The target is a MalT-like TPR region domain-containing protein from the fungus Rhynchosporium, possibly just one domain of it. The site is a largely helical surface, and the binder is a nanobody of 118 residues.

Target sequence: MLQDALLKMEVSFGEKHGGTLSCRGALVKSMISQRRFAEAVSLLKRLLVLAEGTLSPGHMIICQASFDLGMAYAGQGRLDEALGMSRRATEGIARERSDEQLSTMAWMSNVTHLEELVARGSQSLSAENLA

Starting nanobody: EVQLVESGGGLVQPGGSLRLSCAASDYDISRGDLGWYRQAPGKGREFVAAITISGTEFYADSVKGRFTISRDNSKNTVYLQMNSLRAEDTAVYYCAAYYYKRRNEFYWGQGTQVTVSS

The two are predicted to dock like this:
């Protein structure tokens, strides 16, 4: 269903259209919830390339994609990459979306957990700690 | 029961400085993330600054370079150093704690008033 909608949006409006970018984001969230992390990483890297060519670095689509990419990397046990993306996402919403109540510290909790795991040398996150 | 008690607010002229403190009880601040939010009259509560357990800091763009968050785990206290204050910084400032191992558990203080006025 979401993949069909994404294809339709891409054909009708192009890959860089805001609606197409949002549809790709929704598909990725579904993949992450299903633990399809490698597929999510592939789509998120594409989404970020397209969005960064079109949108400002603080745009919510970029911040959300960075957050989701961090979650997907963590699901693959790629802790350093997960931490980098989670920090980028949290900094983006902290700096440019300060009116988004409570979301900064909620997103920051993933940074905190990943910092602990990296310090201990762990290669994975438990699902309980992904937001 | 977790309690966060803010202090250090007051009236200050533009360009002045204040240091806010937040003393925690029944919460070991060394095990959680700490932050400051603020609420101006007629507005929603907005993020100001936060610090992770390991010391990574995040700031709203409106305060970056002027405000510094810090913690003193031996005093179970978090601080907000506010420099170069502006009228738009006038708000009630709230200390926040988030213990990530207990999801959905934000702890809030009662707030301390900061007023920046000529």
């Amino acid at each position: 269903m979401l993949q069909d909608a994404l294809l339709k949006m891409e054909v009708s409006f192009g890959e860089k259209h805001g609606g197409t970018l949002s549809c790709r984001g929704a598909l990725v969230k579904s993949m992450i919830s299903q633990r399809r992390f490698a597929e999510a990483v592939s789509l998120l890297k594409r989404l970020l390339v397209l969005a960064e060519g079109t949108l400002s670095p603080g745009h919510m689509i970029i911040c959300q994609a960075s957050f989701d990419l961090g979650m997907a990397y963590a699901g693959q046990g790629r802790l350093d990459e997960a931490l980098g993306m989670s920090r980028r996402a949290t900094e983006g919403i902290a700096r440019e979306r300060s009116d988004e109540q409570l979301s900064t510290m909620a997103w920051m909790s993933n940074v905190t957990h990943l910092e602990e795991l990296v310090a201990r040398g762990s290669q994975s996150l438990s699902a309980e700690n992904l937001a | 029961e977790v309690q966060l008690v803010e202090s250090g607010g007051g009236l200050v002229q533009p360009g002045g400085s204040l240091r806010l403190s937040c003393a925690a009880s029944d919460y070991d601040i060394s095990r959680g993330d700490l932050g400051w939010y603020r609420q101006a009259p007629g507005k929603g509560r907005e993020f100001v600054a936060a610090i992770t357990i390991s010391g990574t800091e995040f700031y709203a763009d409106s305060v970056k370079g002027r405000f510094t968050i810090s913690r003193d785990n031996s005093k179970n206290t978090v601080y907000l150093q506010m420099n170069s204050l502006r009228a738009e910084d006038t708000a009630v400032y709230y200390c926040a704690a988030y213990y990530y191992k207990r999801r959905n558990e934000f702890y809030w203080g009662q707030g301390t008033q900061v007023t920046v006025s000529s």

Numbering runs sequentially along each chain, without an antibody scheme. The site spans target R87 to about E116, with a loop around S98 to Q101. All structures and binding outcomes here are computed predictions, with no affinity measurements behind them.

Substitutions are always in the binder. Each variant is built on and compared with the template, the best design so far, which is initially the starting nanobody.

Do I51->S, F58->T and Y100->M render the binder less effective at binding the target?

Prediction: Yes, far less effective. In the template, CDR2's F58 lies against target T90, E91, M108 and V111, while CDR3's Y100 covers target S109, T112 and H113 and hydrogen-bonds to E116. I51 only grazes the target. The variant has no reliable pose, but removing two well-connected rings is a plausible cause.

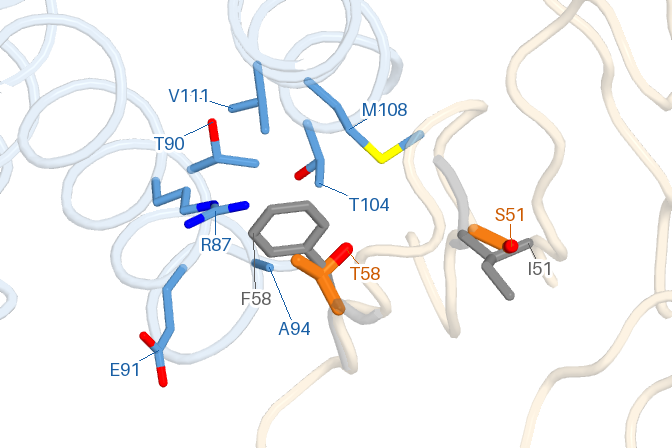
F58->T and I51->S, laid onto the template's pose near target T90, E91, M108 and V111, with old side chains gray, new ones orange and target residues blue. Throughout, dashed lines are the polar contacts of just the one model drawn; the text follows the consensus of the predictions, so the two can differ.

True or false: compared with the template, D28->P, D33->N and R103->P change binding very little.

Prediction: False; binding deteriorates sharply. In CDR1, N33 keeps the aspartate's contacts with target M108 and T112 and adds a hydrogen bond to the M108 backbone. Positions 28 and 103 make no lasting contact before or after. The contacts do not explain the loss, though the prolines may distort their loops.

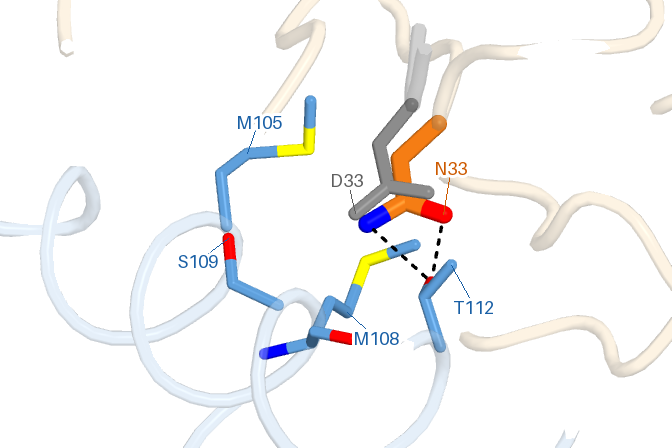
D33->N beside target M108, S109 and T112.

Does the binder bind the target better with D33->N, I53->P and S54->A?

Prediction: Yes, better. N33 retains the hydrogen bond to target T112, and in CDR2, P53 rests on T112 as isoleucine did. A54 trades serine's hydrogen bond to target E115 for packing against it. Shedding a charge near this acidic patch or stiffening CDR2 may help, but their effects cannot be separated. This variant becomes the template.

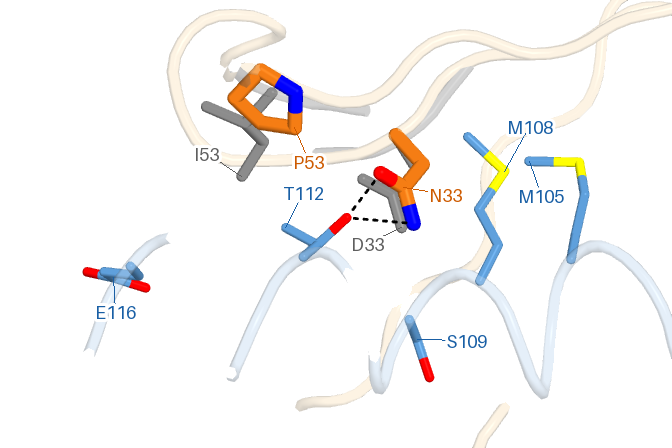
D33->N and I53->P near target M108, T112 and E116.

Do F58->Y, Y98->R and F106->V make the binder less effective?

Prediction: Yes, less effective. Y58 loses target V111. In CDR3, R98 keeps target M105 and A106 but loses S109, and the smaller V106 reaches target L102 but no longer M105. Thinner coverage of nonpolar surface probably contributes.

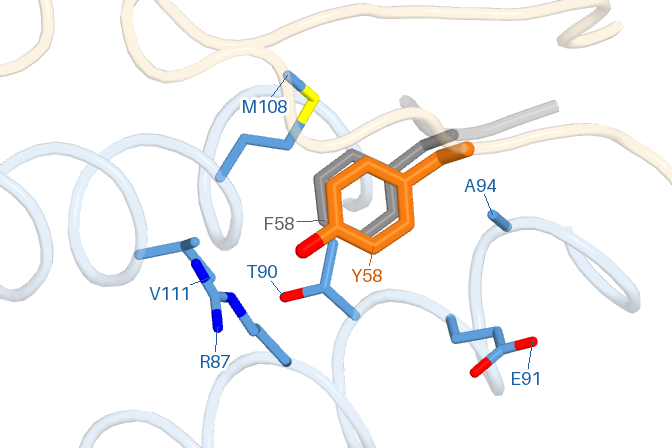
F58->Y among target T90, E91, M108 and V111.

True or false: L34->I, G35->N and I51->L leave binding much as it is.

Prediction: False; binding deteriorates greatly. All three original residues merely brush target M105 or M108, and only N35 still grazes the target afterward. Binder N33 and T52 both lose their packing on target M108, suggesting that these positions matter by supporting their neighbors.

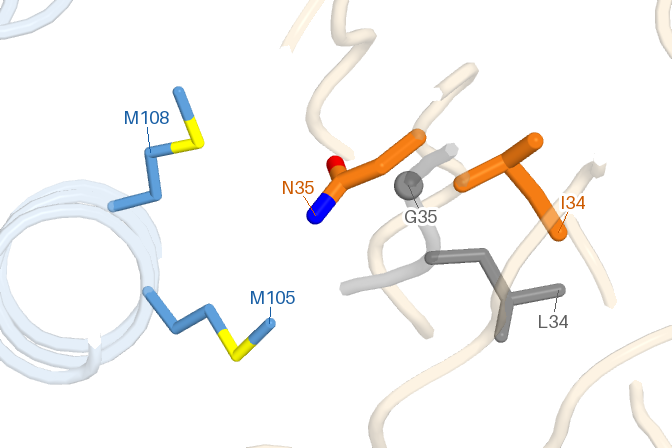
G35->N and L34->I near target M105 and M108.

Is binding better with F58->Y, Y98->V and F106->I?

Prediction: No, far worse. Y58 again misses target V111. V98 keeps only target M105, giving up A106 and S109, and I106 keeps only target L102. The added hydroxyl at 58 may fit poorly, and the branched CDR3 replacements appear to lack reach.

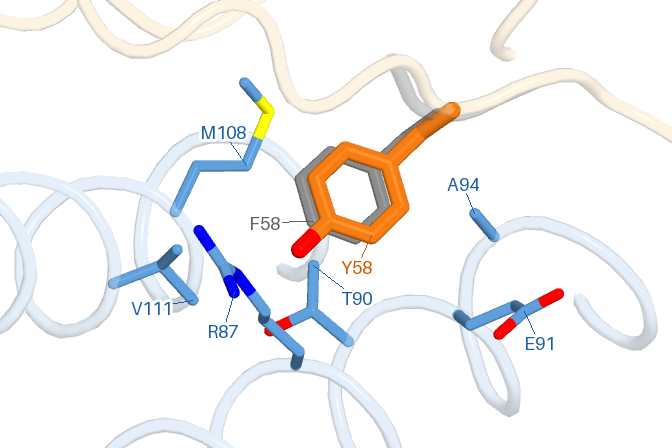
F58->Y beside target R87, T90, M108 and V111.

Do R31->Y, Y100->I and F106->E render the binder less effective?

Prediction: Yes, less effective. Position 31 in CDR1 loses a marginal contact with target T112, and I100 sits on target S109 as tyrosine did. E106 abandons both target L102 and M105, probably because a carboxylate is a poor partner for these greasy side chains.

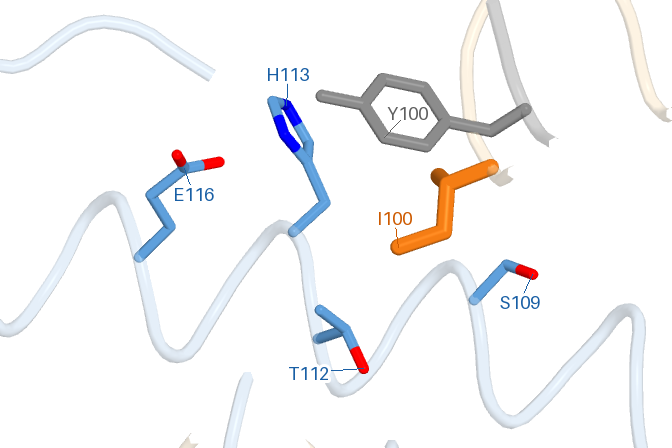
Y100->I near target S109, T112 and H113.

True or false: F58->G, Y59->Q and F106->Y have little effect on binding.

Prediction: False; binding deteriorates severely. Glycine removes the ring that spans target T90, E91, M108 and V111, which seems the likeliest cause. The variant also alters Y59, which skims target A94 and R95, and adds a hydroxyl to the ring facing target L102 and M105. No dependable pose emerges to distinguish these effects.

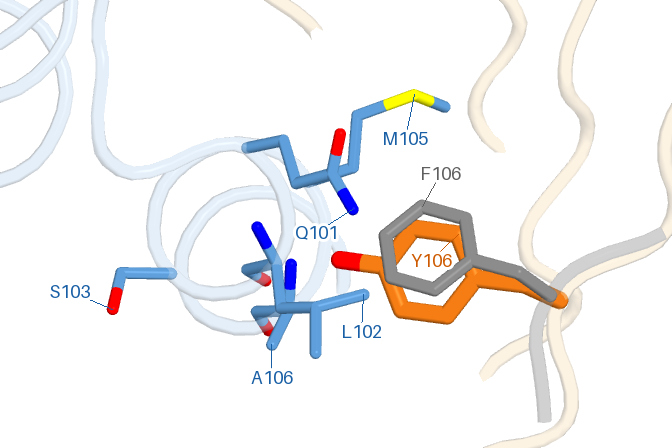
F106->Y, laid onto the template's pose near target L102 and M105.

Does the binder bind better with G35->R, A54->H and T56->S?

Prediction: No, far worse. In the template, G35 lies close to target M105, A54 rests on target E115, and T56 hydrogen-bonds to target R87 and E115. The variant's placement is uncertain, but arginine may simply be too large for the space glycine leaves.

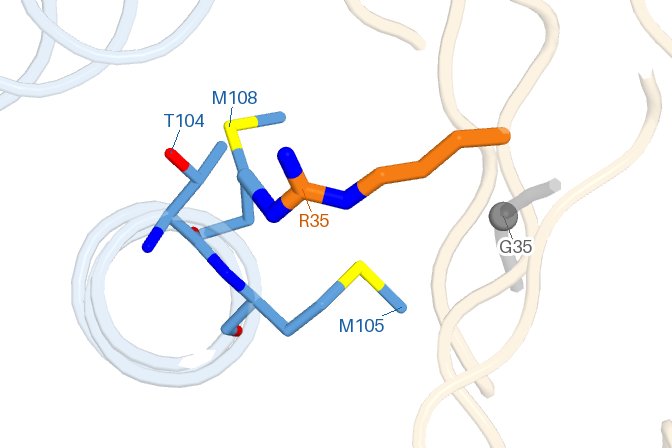
G35->R near target T104, M105 and M108.

Do A50->I, I51->R and Y59->W in CDR2 make the binder less effective?

Prediction: Yes, less effective. I50 contacts target M108 as alanine did, R51 makes no lasting contact, and W59 stays peripheral. Binder T52 loses its packing on target M108 and E115, and binder K64 loses its salt bridge to target E91. The extra bulk may displace CDR2.

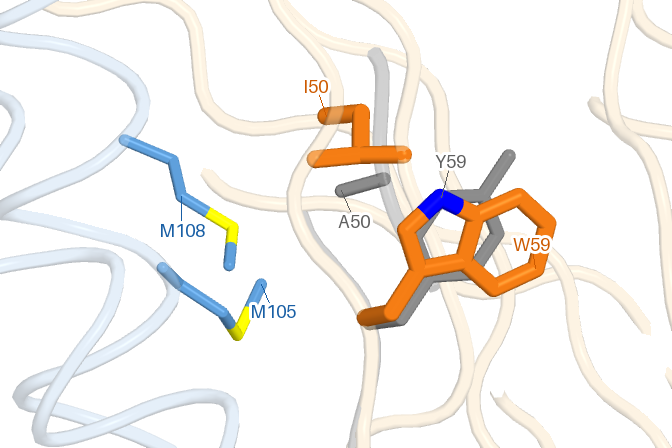
A50->I and Y59->W, with target M105 and M108.

True or false: A96->G, Y98->F and Y100->E in CDR3 barely change binding.

Prediction: False; binding deteriorates. G96 loses alanine's slight touch on target M105, and F98 keeps target M105 and S109 but loses A106. E100 no longer contacts target S109, perhaps because the nearby target E116 repels its charge.

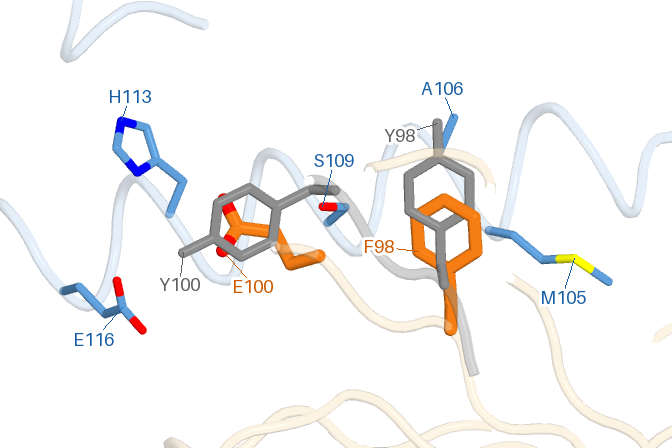
Y98->F and Y100->E near target M105, A106, S109 and E116.

Is binding better with N33->Y, A54->Y and Y98->Q?

Prediction: No, far worse. Y33 reaches target M105 and M108 but forfeits the hydrogen bond to T112. Y54 spreads over target E115, E116 and A119. Q98 hydrogen-bonds to target S109 but leaves M105 and A106, and binder D61 loses its salt bridge to target R95. The new contacts apparently cannot compensate for the lost ones.

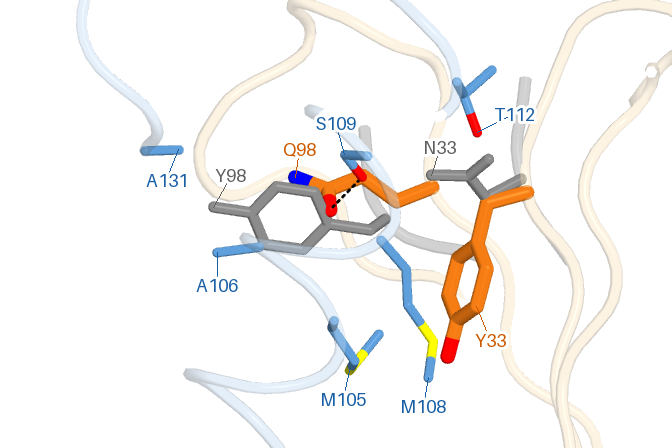
N33->Y and Y98->Q near target M105, M108, S109 and T112.

Do R31->T, Y98->M and F106->I render the binder less effective?

Prediction: No; about equally effective. T31 loses a faint contact with target T112, M98 holds only target M105, and I106 only target L102. Meanwhile binder R103 settles on target S109 and hydrogen-bonds to N110, which may offset the losses. Neither aromatic ring at 98 or 106 seems essential. The template stays unchanged.

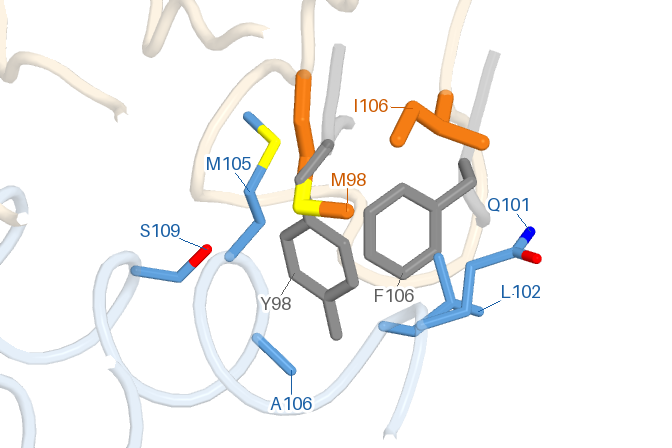
Y98->M and F106->I beside target L102, M105 and A106.

True or false: Y98->M, Y100->P and F106->L change binding very little.

Prediction: False; binding improves. M98 covers target M105 and A106, and L106 preserves phenylalanine's contacts with both target L102 and M105. Where tyrosine leaned on target S109, P100 hydrogen-bonds to it through the backbone and packs against T112. Binder R103 gains target A106 and S109, and binder N33 adds a hydrogen bond to S109. Together, the slimmer side chains may let CDR3 fit the helix more closely. This variant becomes the template.

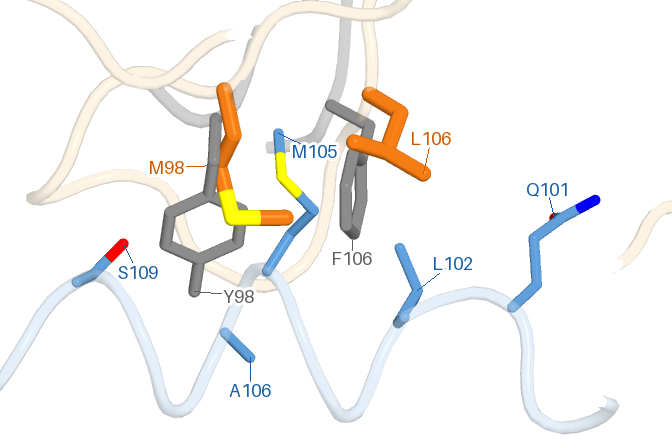
Y98->M and F106->L beside target L102, M105, A106 and S109.

Does the binder bind better with M98->L, P100->Y and L106->F?

Prediction: No, worse. L98 loses target A106, while F106 touches the same residues as leucine. Y100 reaches target H113 and hydrogen-bonds to E116, but the backbone bond to S109 disappears. Binder R103 also loses packing on target A106 and N110, suggesting that the loop's overall fit outweighs tyrosine's longer reach.

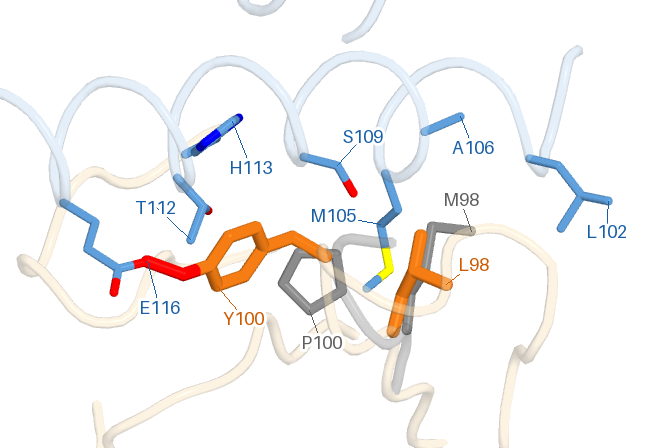
P100->Y and M98->L near target M105, A106, S109 and E116.

Do P53->R, P100->Y and R103->P make the binder less effective?

Prediction: Yes, far less effective. R53 adds a salt bridge to target E116, and Y100 hydrogen-bonds to it. However, P103 hardly touches the target where arginine covered A106, S109 and N110, and binder N33 and position 100 both lose their hydrogen bonds to target S109. Both variants containing P103 fare badly, consistent with an unfavorable CDR3 shape.

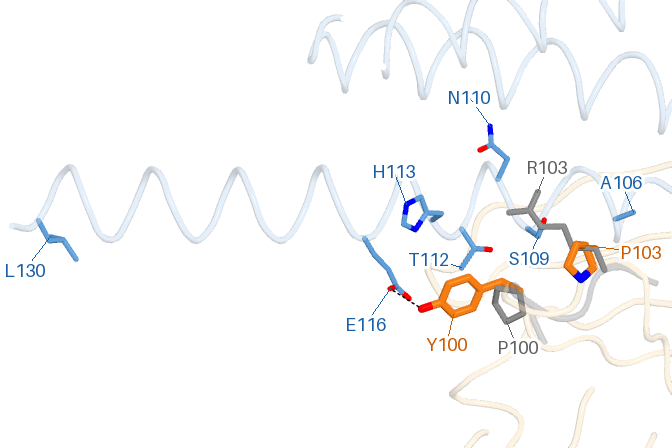
P100->Y and R103->P near target A106, S109, N110 and E116.

True or false: N33->T, L34->V and T56->W leave binding largely unchanged.

Prediction: False; binding deteriorates sharply. The template's N33 hydrogen-bonds to target S109 and T112, T56 links target R87 and E115, and L34 only brushes target M105 and M108. Without a trustworthy pose the cause is uncertain, but a shorter residue at 33 and a bulky ring at 56 could disrupt both polar networks.

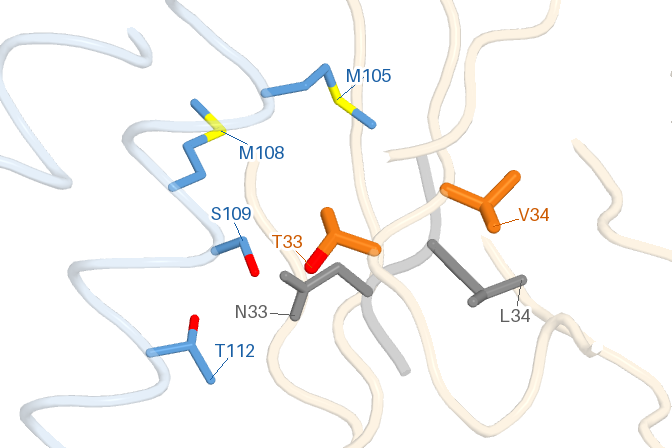
N33->T and L34->V near target M108, S109 and T112.

Is binding better with A50->F, P53->V and F58->L?

Prediction: No, far worse. F50 extends from target M108 to T104 and M105, and V53 keeps target T112. L58 retains target E91 and M108 but loses R87, T90 and V111. Framework residue Y37 also loses its packing on target M105 and its hydrogen bond to the Q101 backbone, possibly crowded out by F50.

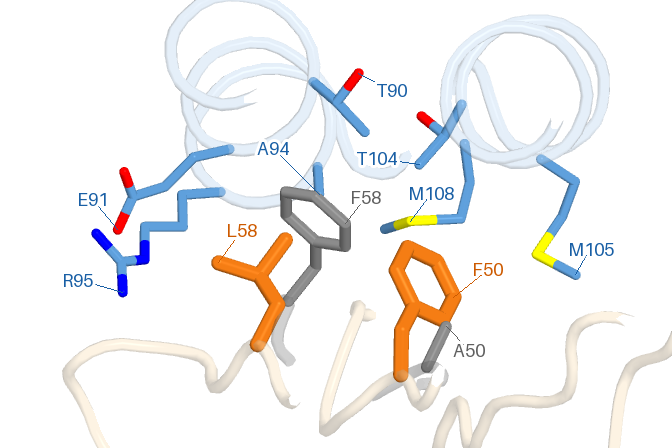
F58->L and A50->F near target T90, E91, M105 and M108.

The best design carries D33->N, I53->P, S54->A, Y98->M, Y100->P and F106->L. It is predicted to bind far better than the starting nanobody, with a confidently modelled interface.

Final nanobody: EVQLVESGGGLVQPGGSLRLSCAASDYDISRGNLGWYRQAPGKGREFVAAITPAGTEFYADSVKGRFTISRDNSKNTVYLQMNSLRAEDTAVYYCAAMYPKRRNELYWGQGTQVTVSS

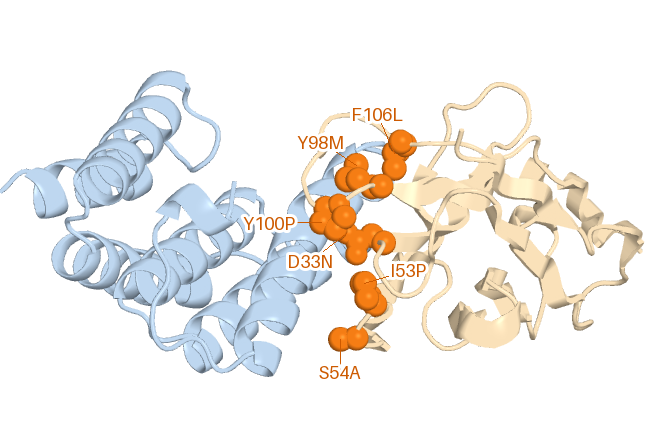
The whole final complex, with the target pale blue, the binder pale orange and side chains that differ from the start shown as orange spheres.

The predictions favor close nonpolar packing on target L102, M105, A106 and M108, bordered by hydrogen bonds. Because substitutions come in groups, individual preferences remain inferences.

Binder F58 spans target R87, T90, E91, M108 and V111, and every variant replacing it fares worse. Flexible, nonpolar M98 and L106 suit the patch around target M105, while compact P100 and long R103 complete CDR3's fit around target S109. Small polar side chains serve the edges, with N33 bonding to target S109 and T112, and T52 and T56 to target E115. P53 and A54 pack alongside them. Framework residues Y37, F47, D61 and W108, never substituted here, cover the stretch from target A94 to M105.

The predictions disfavor added bulk at binder positions 35 and 50, glutamate at 100 or 106, and proline at 103. They favor keeping the fit along the central helix over gaining extra contacts with target E116 at the rim.